Mutating a minibinder against Immunity protein 26

The target was Immunity protein 26 from Gammaproteobacteria, possibly a single domain of it.

Target sequence: MGKLKRIKKLNSGDVFAIPLSNGFAFCVVCVGNEIAFFDHKVDASEMPNSLVELPIAFRVLVGNGEAQAGKWIFLDNIKLSDEMLSKSNFLHKPVGSQDYFIYCDGKSVMASEEEVKGLELFTVWFAEDILRRLEELFDGKECSTTAAIKMQLNIPF

Starting binder sequence: MVSKKEIKKRAKKAKALLSELLSEFEENEEYSKSEIKEVKELIKKFIEYLEKGDFLLARVALFKLDAMVEEDNEDAERLIDKLRALVR

Co-folded model of the target and the binder:
Amino acid sequence: MGKLKRIKKLNSGDVFAIPLSNGFAFCVVCVGNEIAFFDHKVDASEMPNSLVELPIAFRVLVGNGEAQAGKWIFLDNIKLSDEMLSKSNFLHKPVGSQDYFIYCDGKSVMASEEEVKGLELFTVWFAEDILRRLEELFDGKECSTTAAIKMQLNIPF
Amino acid sequence: MVSKKEIKKRAKKAKALLSELLSEFEENEEYSKSEIKEVKELIKKFIEYLEKGDFLLARVALFKLDAMVEEDNEDAERLIDKLRALVR
């Protein structure tokens, strides 16, 4: 009967509202420590109708405890779509390497530039990075965090 | 871009924090010998990535360490939070 201090493990299908500077965004916990963030912003923290049909803006690996750190508001648990139940591919480019790899479910396989275009970077996102990305998205801006990392890794796309 | 001087400073802090974290794992009788071996390997990887300035992979190693921490271990959770600050 301990005091819950940190949401260590989230359940698949958990839906959160994410407080923004103006309004709320929404996300759903998928599988493999991935969370999908919807391209949908509203003034109230109410559960959107037909959430799983909303467009996904980005889906990334998220660190433990980040829902608590970001003060995300738990709304409900929903049934996931088939896409949400499948693990994602991520771009892995080791520091100092010219090679690209696709990371999926613990394995990395060498891949061409064409094969990795559009993939999220293989890393773990913190709540402050996610908030910044969401604010930028709804202001019509590109993700500054991703852009900075790609510049550092010499990823031209 | 984080300077080599700042990386060295962060690596020194990380080593101290990771030593404390390892003690938290080793003092807990519920961890098997193979789990302790995995913890030690993850600690080594975190330090190596951090010293190389590879904060993306350092975060991955830290995430895996955090996943092995028990929910009600406040001391270990506090150490993980301090380590997160070094790879932001």

All structures here were modelled, and every verdict on binding is a prediction from the modelled interface, not a measurement.

The first candidate made the mutation E71D in a binder loop, where the glutamate rested against target K8. Predicted affinity was essentially unchanged, so the starting design remained the parent. The shorter aspartate hardly reached that lysine, which suggests the contact was worth little in this design.

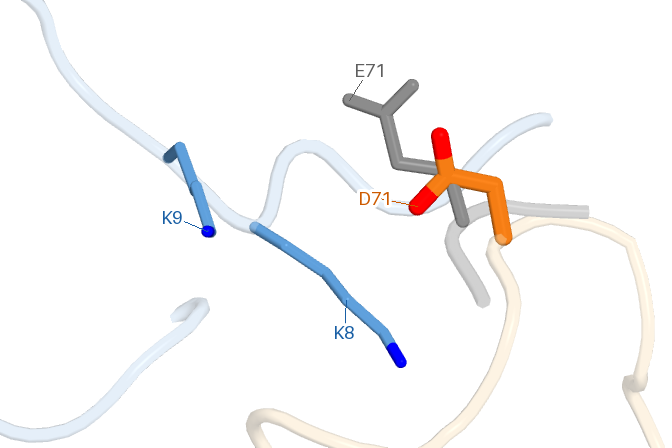
Binder mutation E71D near target K8 and K9, with the old side chain in gray, the new one in orange and target residues in blue. Dashes in these pictures mark polar contacts in a single prediction; the text goes by what most predictions agree on, which may be fewer bonds.

Next came I80V in helix 4, at an isoleucine that only grazed target R6. The mutation was predicted to be tolerated, with no real gain, and was not kept. Valine made no lasting contact with the target, so the missing methyl group had probably contributed little.

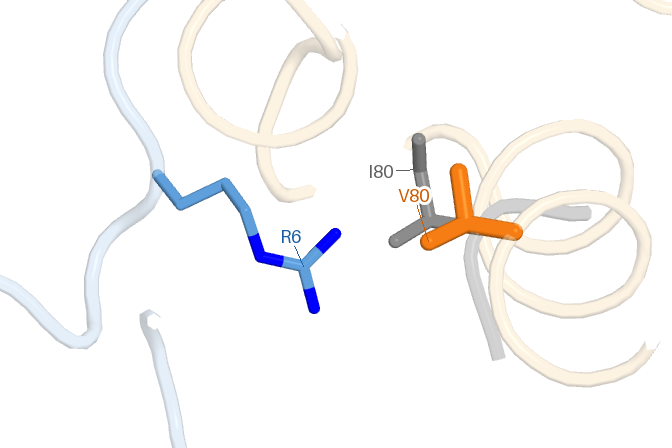
Binder mutation I80V, shown with target R6.

The third candidate combined F63Y, D66P and A67L in helix 3. In the parent, F63 lay against target N33, G63, N64 and V124, and A67 brushed target N64. Binder D66 formed salt bridges with target R6 and K8, made a backbone hydrogen bond to the latter and also touched target N64.

This candidate ranked worse and was dropped. The binder sat in a different pose, with Y63 against target T123, V124, F126, T145 and I149 and hydrogen bonded to target D129, and with L67 on target F122 and V124. P66 held none of the aspartate's contacts. Losing the salt bridges and putting proline into a helix are plausible costs, but the three mutations were not separated.

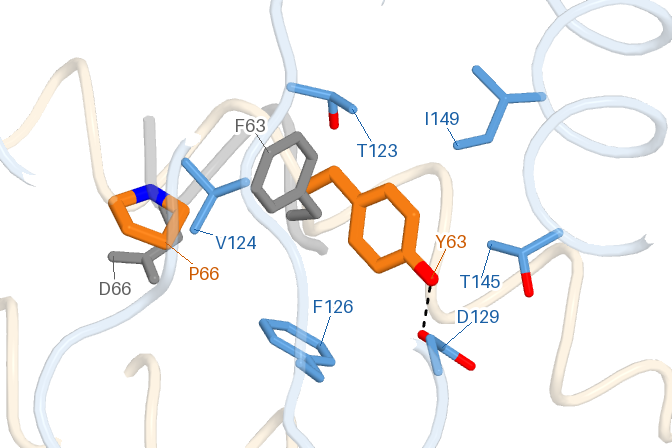
F63Y and D66P, with the old binder laid onto the new pose beside target T123, V124, F126, D129, T145 and I149.

V60L in helix 3 was then tried with E77Q and R84N in helix 4. V60 had touched target F122 and T123, and E77 target R6. R84 had a salt bridge to target E66, a hydrogen bond to the backbone of target N64 and contact with target F126, though it lay near the like charge of target R6.

The modelled interaction got much weaker, and the parent stayed. L60 met target F122 and V124, Q77 scarcely reached target R6, and N84 retained only target F126. Binder R88 took up a salt bridge to target E66, while binder L56 lost its backbone hydrogen bond to target T123. A short, neutral residue at 84 may account for part of the drop.

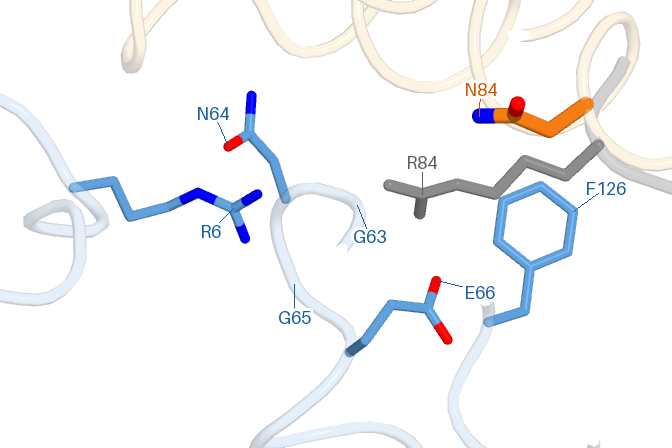
Binder mutation R84N among target R6, N64, E66 and F126.

L56E changed a helix 3 leucine that sat against target T123 and I149 and made a backbone hydrogen bond to that threonine. Predicted affinity was far lower, and the mutation was discarded. The binder could not be placed reliably, so no new contacts can be described. The likely problem was pushing a charged carboxylate into a largely nonpolar patch.

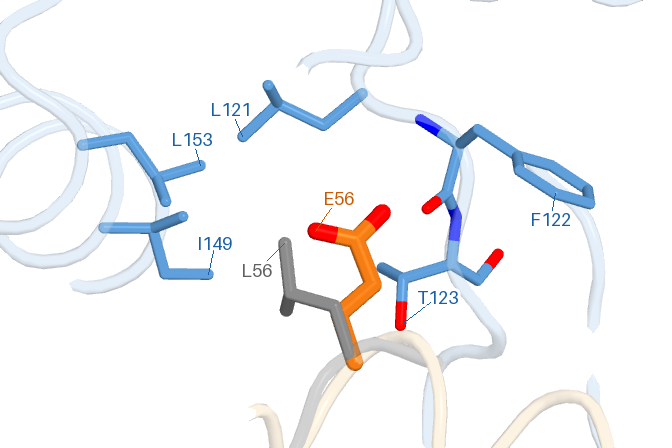
L56E laid onto the parent's pose, with target L121, F122, T123, I149 and L153.

L56P replaced the same leucine, next to target T123 and I149. It came out ahead in the prediction and became the parent. Proline preserved the backbone hydrogen bond to target T123 and the contact with target I149. Its compact, nonpolar ring seems to suit the patch that glutamate did not, and its rigidity may also steady the beginning of helix 3, where proline is easier to accommodate than in mid-helix.

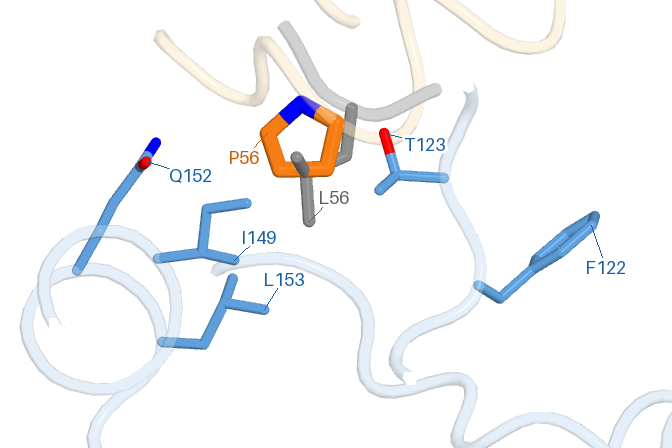
Binder mutation L56P beside target F122, T123, I149, Q152 and L153.

The seventh candidate added the loop mutations D54Q and N73L, plus E74D in helix 4. D54 had touched target V95 and hydrogen bonded to its backbone, N73 had no stable partner on the target, and E74 skimmed target L4. The set was predicted to be damaging and was left behind. Q54 still touched target V95 but bonded to the backbone of target Q152 instead. Binder G53 lost its own bond to that glutamine, and binder L57 came off target H92 and P94. This rearrangement may have outweighed a new contact between binder Y49 and target V95, although the other two mutations could have contributed.

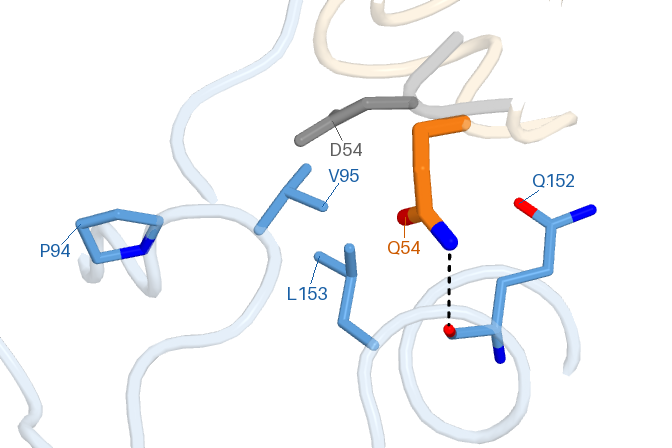
Binder mutation D54Q with target P94, V95, Q152 and L153.

Another candidate joined E30Q, at a loop position without a regular target contact, to F63H and A67N in helix 3. F63 still lay on target N33, G63, N64 and V124, while A67 only just reached target N64. Predicted affinity was higher, and all three mutations passed into the parent. N67 now hydrogen bonded to target N64, the smaller H63 kept target G63 and V124, and Q30 grazed target K3 and K5. Binder R88 came away from target F126. Pairing two asparagine amides is an attractive explanation for the gain, but no candidate tested it alone.

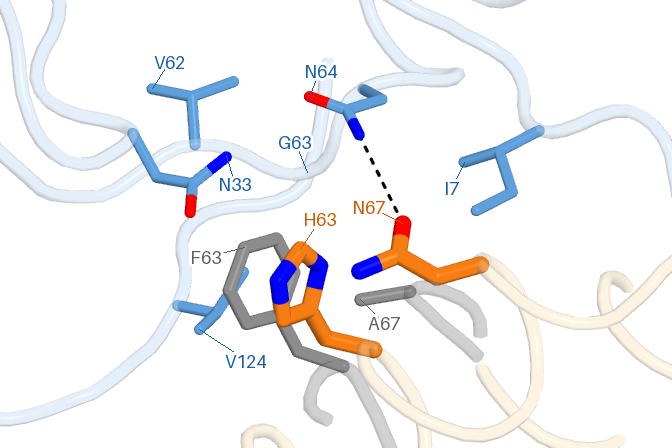
Binder mutations F63H and A67N facing target N33, G63, N64 and V124.

R59K altered a helix 3 arginine that hydrogen bonded to the backbone of target V124, leaned on target F126 and formed a salt bridge with target D129. The modelled interaction got weaker, so arginine stayed. Lysine kept only the phenylalanine contact. Binder P56 also lost target I149, and binder N67 lost its bond to target N64, although Q30 gained bonds to target K5. Positive charge alone was apparently insufficient, probably because arginine's broad guanidinium group can reach a backbone carbonyl and a carboxylate together.

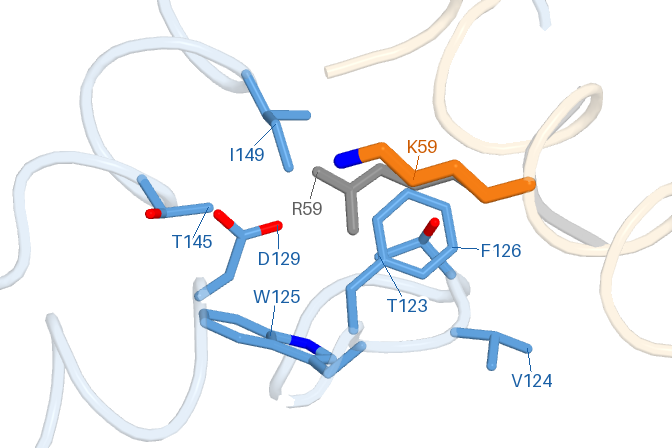
Binder mutation R59K near target V124, F126 and D129.

M68S, at the end of helix 3, replaced a methionine in marginal contact with target K5. The candidate ranked about level with the parent and was not adopted. Serine had no persistent target contact, consistent with a position that added little to the interface.

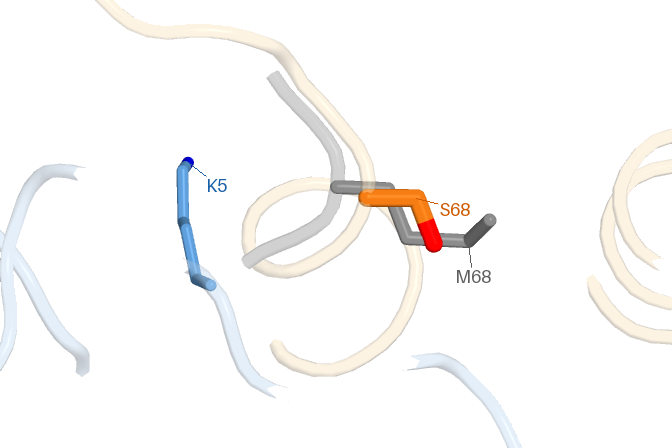
Binder mutation M68S, shown with target K5.

The loop mutation Y31W was next combined with L62I and M68Q in helix 3. Y31 had no settled contact with the target, while L62 and M68 lightly touched target F126 and K5, respectively. This candidate came out behind in the prediction and was set aside. None of the new residues engaged the target, and binder R84 now lay near the like charge of target R6. The contacts do not clearly explain the loss.

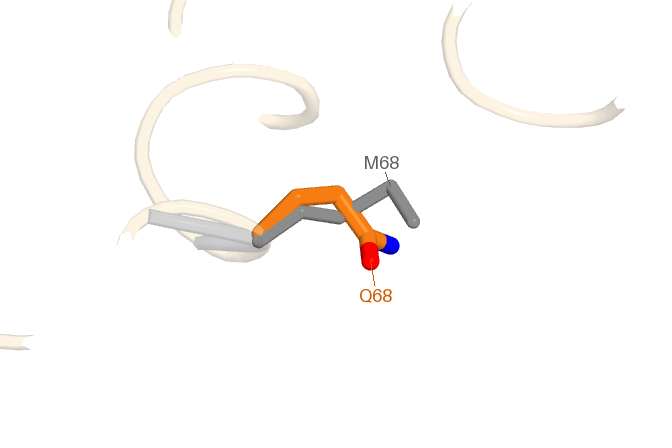
M68Q, with the old binder laid onto the new pose and no target residue near enough to draw.

The twelfth candidate carried E35Y in helix 2, along with P56S and R84L. E35 had no steady partner on the target. P56 had its backbone bond to target T123 and nestled against target I149 and L153, and R84 paired with target E66 while touching target F126.

It ranked far worse, leaving the parent in place. The pose shifted, S56 made only glancing contacts, and L84 kept target F126 without the salt bridge. New contacts, including a salt bridge from binder E77 to target R6, did not compensate. Both the lost nonpolar packing at 56 and the lost charge at 84 are reasonable suspects.

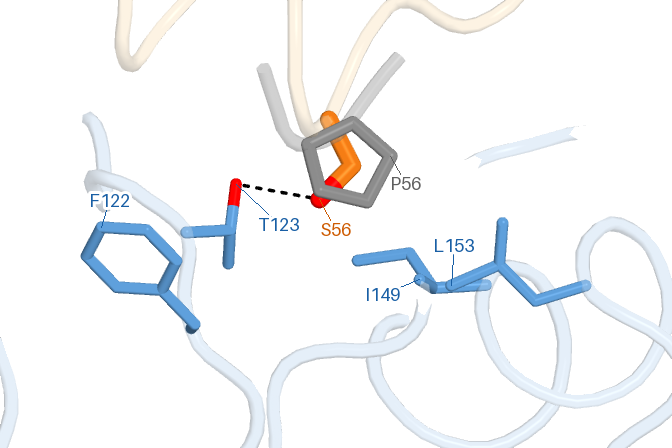
Binder mutation P56S beside target F122, T123, I149 and L153.

R84K, on its own, exchanged the helix 4 arginine that contacted target E66 and F126. It was predicted to be advantageous and gave the new parent. Lysine maintained both the salt bridge and the packing against the aromatic ring. Elsewhere, binder E71 gained contact with target R6, and binder D54 lost its hydrogen bond to target V95. A long aliphatic stem with a positive tip appears to fit this site, though the contacts leave lysine's edge over arginine unexplained.

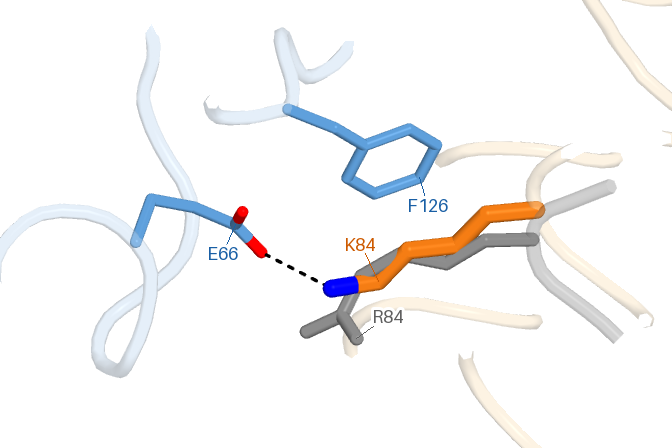
Binder mutation R84K with target E66 and F126.

V60P and L62A in helix 3 were then tested with E71D. V60 had only faint contact with target F122, T123 and V124, as did L62 with target F126. In this parent, E71 lay against target K5 and R6 and shared a backbone-to-backbone hydrogen bond with that lysine.

Predicted affinity was much lower, and none of the three was kept. In a shifted pose, P60 pressed more closely on its three target neighbours, but A62 and D71 were disengaged. Binder M1, V2 and D54 also lost contacts with target M151, Q152 and V95, respectively. A proline this far into helix 3 may have distorted it. E71D had been neutral earlier, but the glutamate now had more contacts to lose, so it cannot be ruled out.

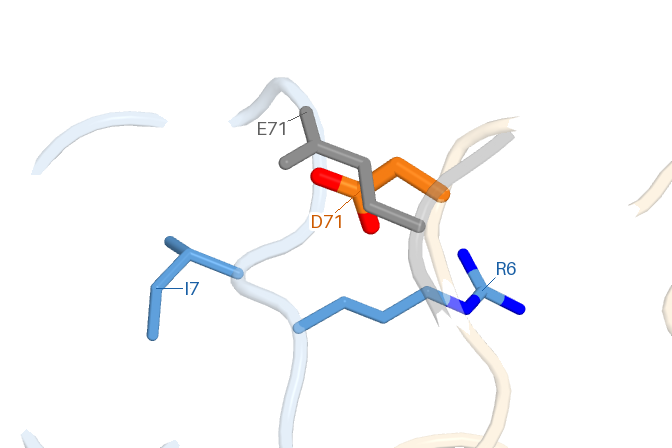
E71D, with the old binder laid onto the new pose near target R6 and I7.

R59K was tried again on the parent carrying K84, where the arginine still engaged target V124, F126 and D129. It ranked worse here too and was rejected. Lysine once more held the phenylalanine but made neither the hydrogen bond nor the salt bridge. The same losses in two backgrounds strengthen the inference that this site depends on arginine's geometry.

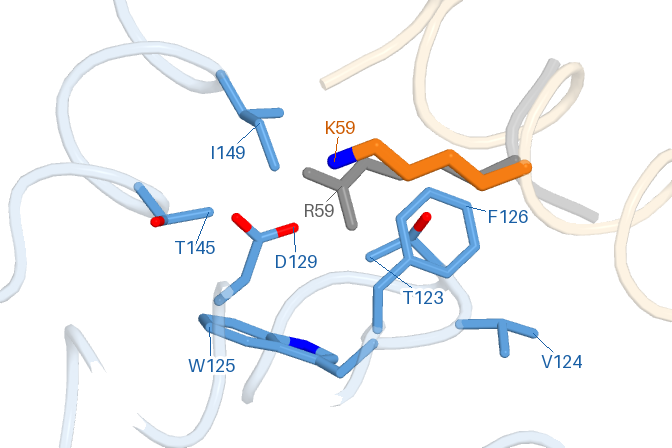
R59K in the K84 binder, with target V124, F126 and D129.

The sixteenth candidate brought together N28D in a loop, M68K and K84Y. N28 and M68 had just brushed target L4 and R6, respectively, while K84 had its salt bridge to target E66 and its contact with target F126. The modelled interaction became far weaker, and the parent was retained. D28 and K68 found no stable partners, and Y84 kept only the phenylalanine. The pose moved, gaining contacts at binder G53, D54 and L57 but losing others at M1, V2 and P56. Loss of the salt bridge fits the earlier results at 84, although every neutral replacement there came with other mutations.

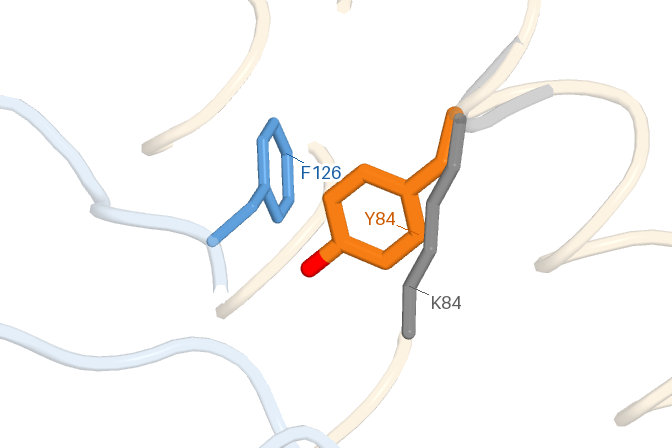
K84Y, with the old binder laid onto the new pose beside target F126.

The best design overall was the parent produced by R84K. It carried E30Q, L56P, F63H, A67N and R84K, ranked far better than the start in the prediction, and had a confidently modelled interface.

Final binder sequence: MVSKKEIKKRAKKAKALLSELLSEFEENEQYSKSEIKEVKELIKKFIEYLEKGDFPLARVALHKLDNMVEEDNEDAERLIDKLKALVR

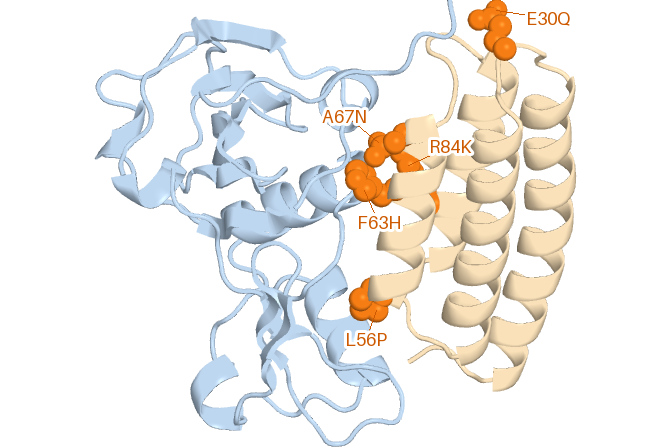
The whole final complex, with the target in pale blue, the binder in pale orange and side chains that differ from the start as orange spheres.

Against this target, the predictions favored an interface built on binder helix 3 and supported by helix 4. Binder position 56 did best with a compact nonpolar residue against target I149 and L153, with proline ahead of leucine. Position 59 called for arginine, linking the backbone of target V124 with target F126 and D129. Position 84 favored a long, positive side chain spanning target E66 and F126, with lysine ahead of arginine. Binder H63 on target G63 and V124 and binder N67 bonded to target N64 were favored as part of a set with Q30. Around these, binder L57 covered target F122, binder R88 paired with target E128 and D129, and binder loops met target L4, K5 and R6.

The predictions argued most directly against glutamate at binder position 56 and lysine at 59. With less certainty, because the mutations came in groups, they also disfavored serine at 56, neutral residues at 84, and proline deeper in helix 3 at 60 or 66. Shortening a single peripheral side chain made no appreciable difference to predicted affinity.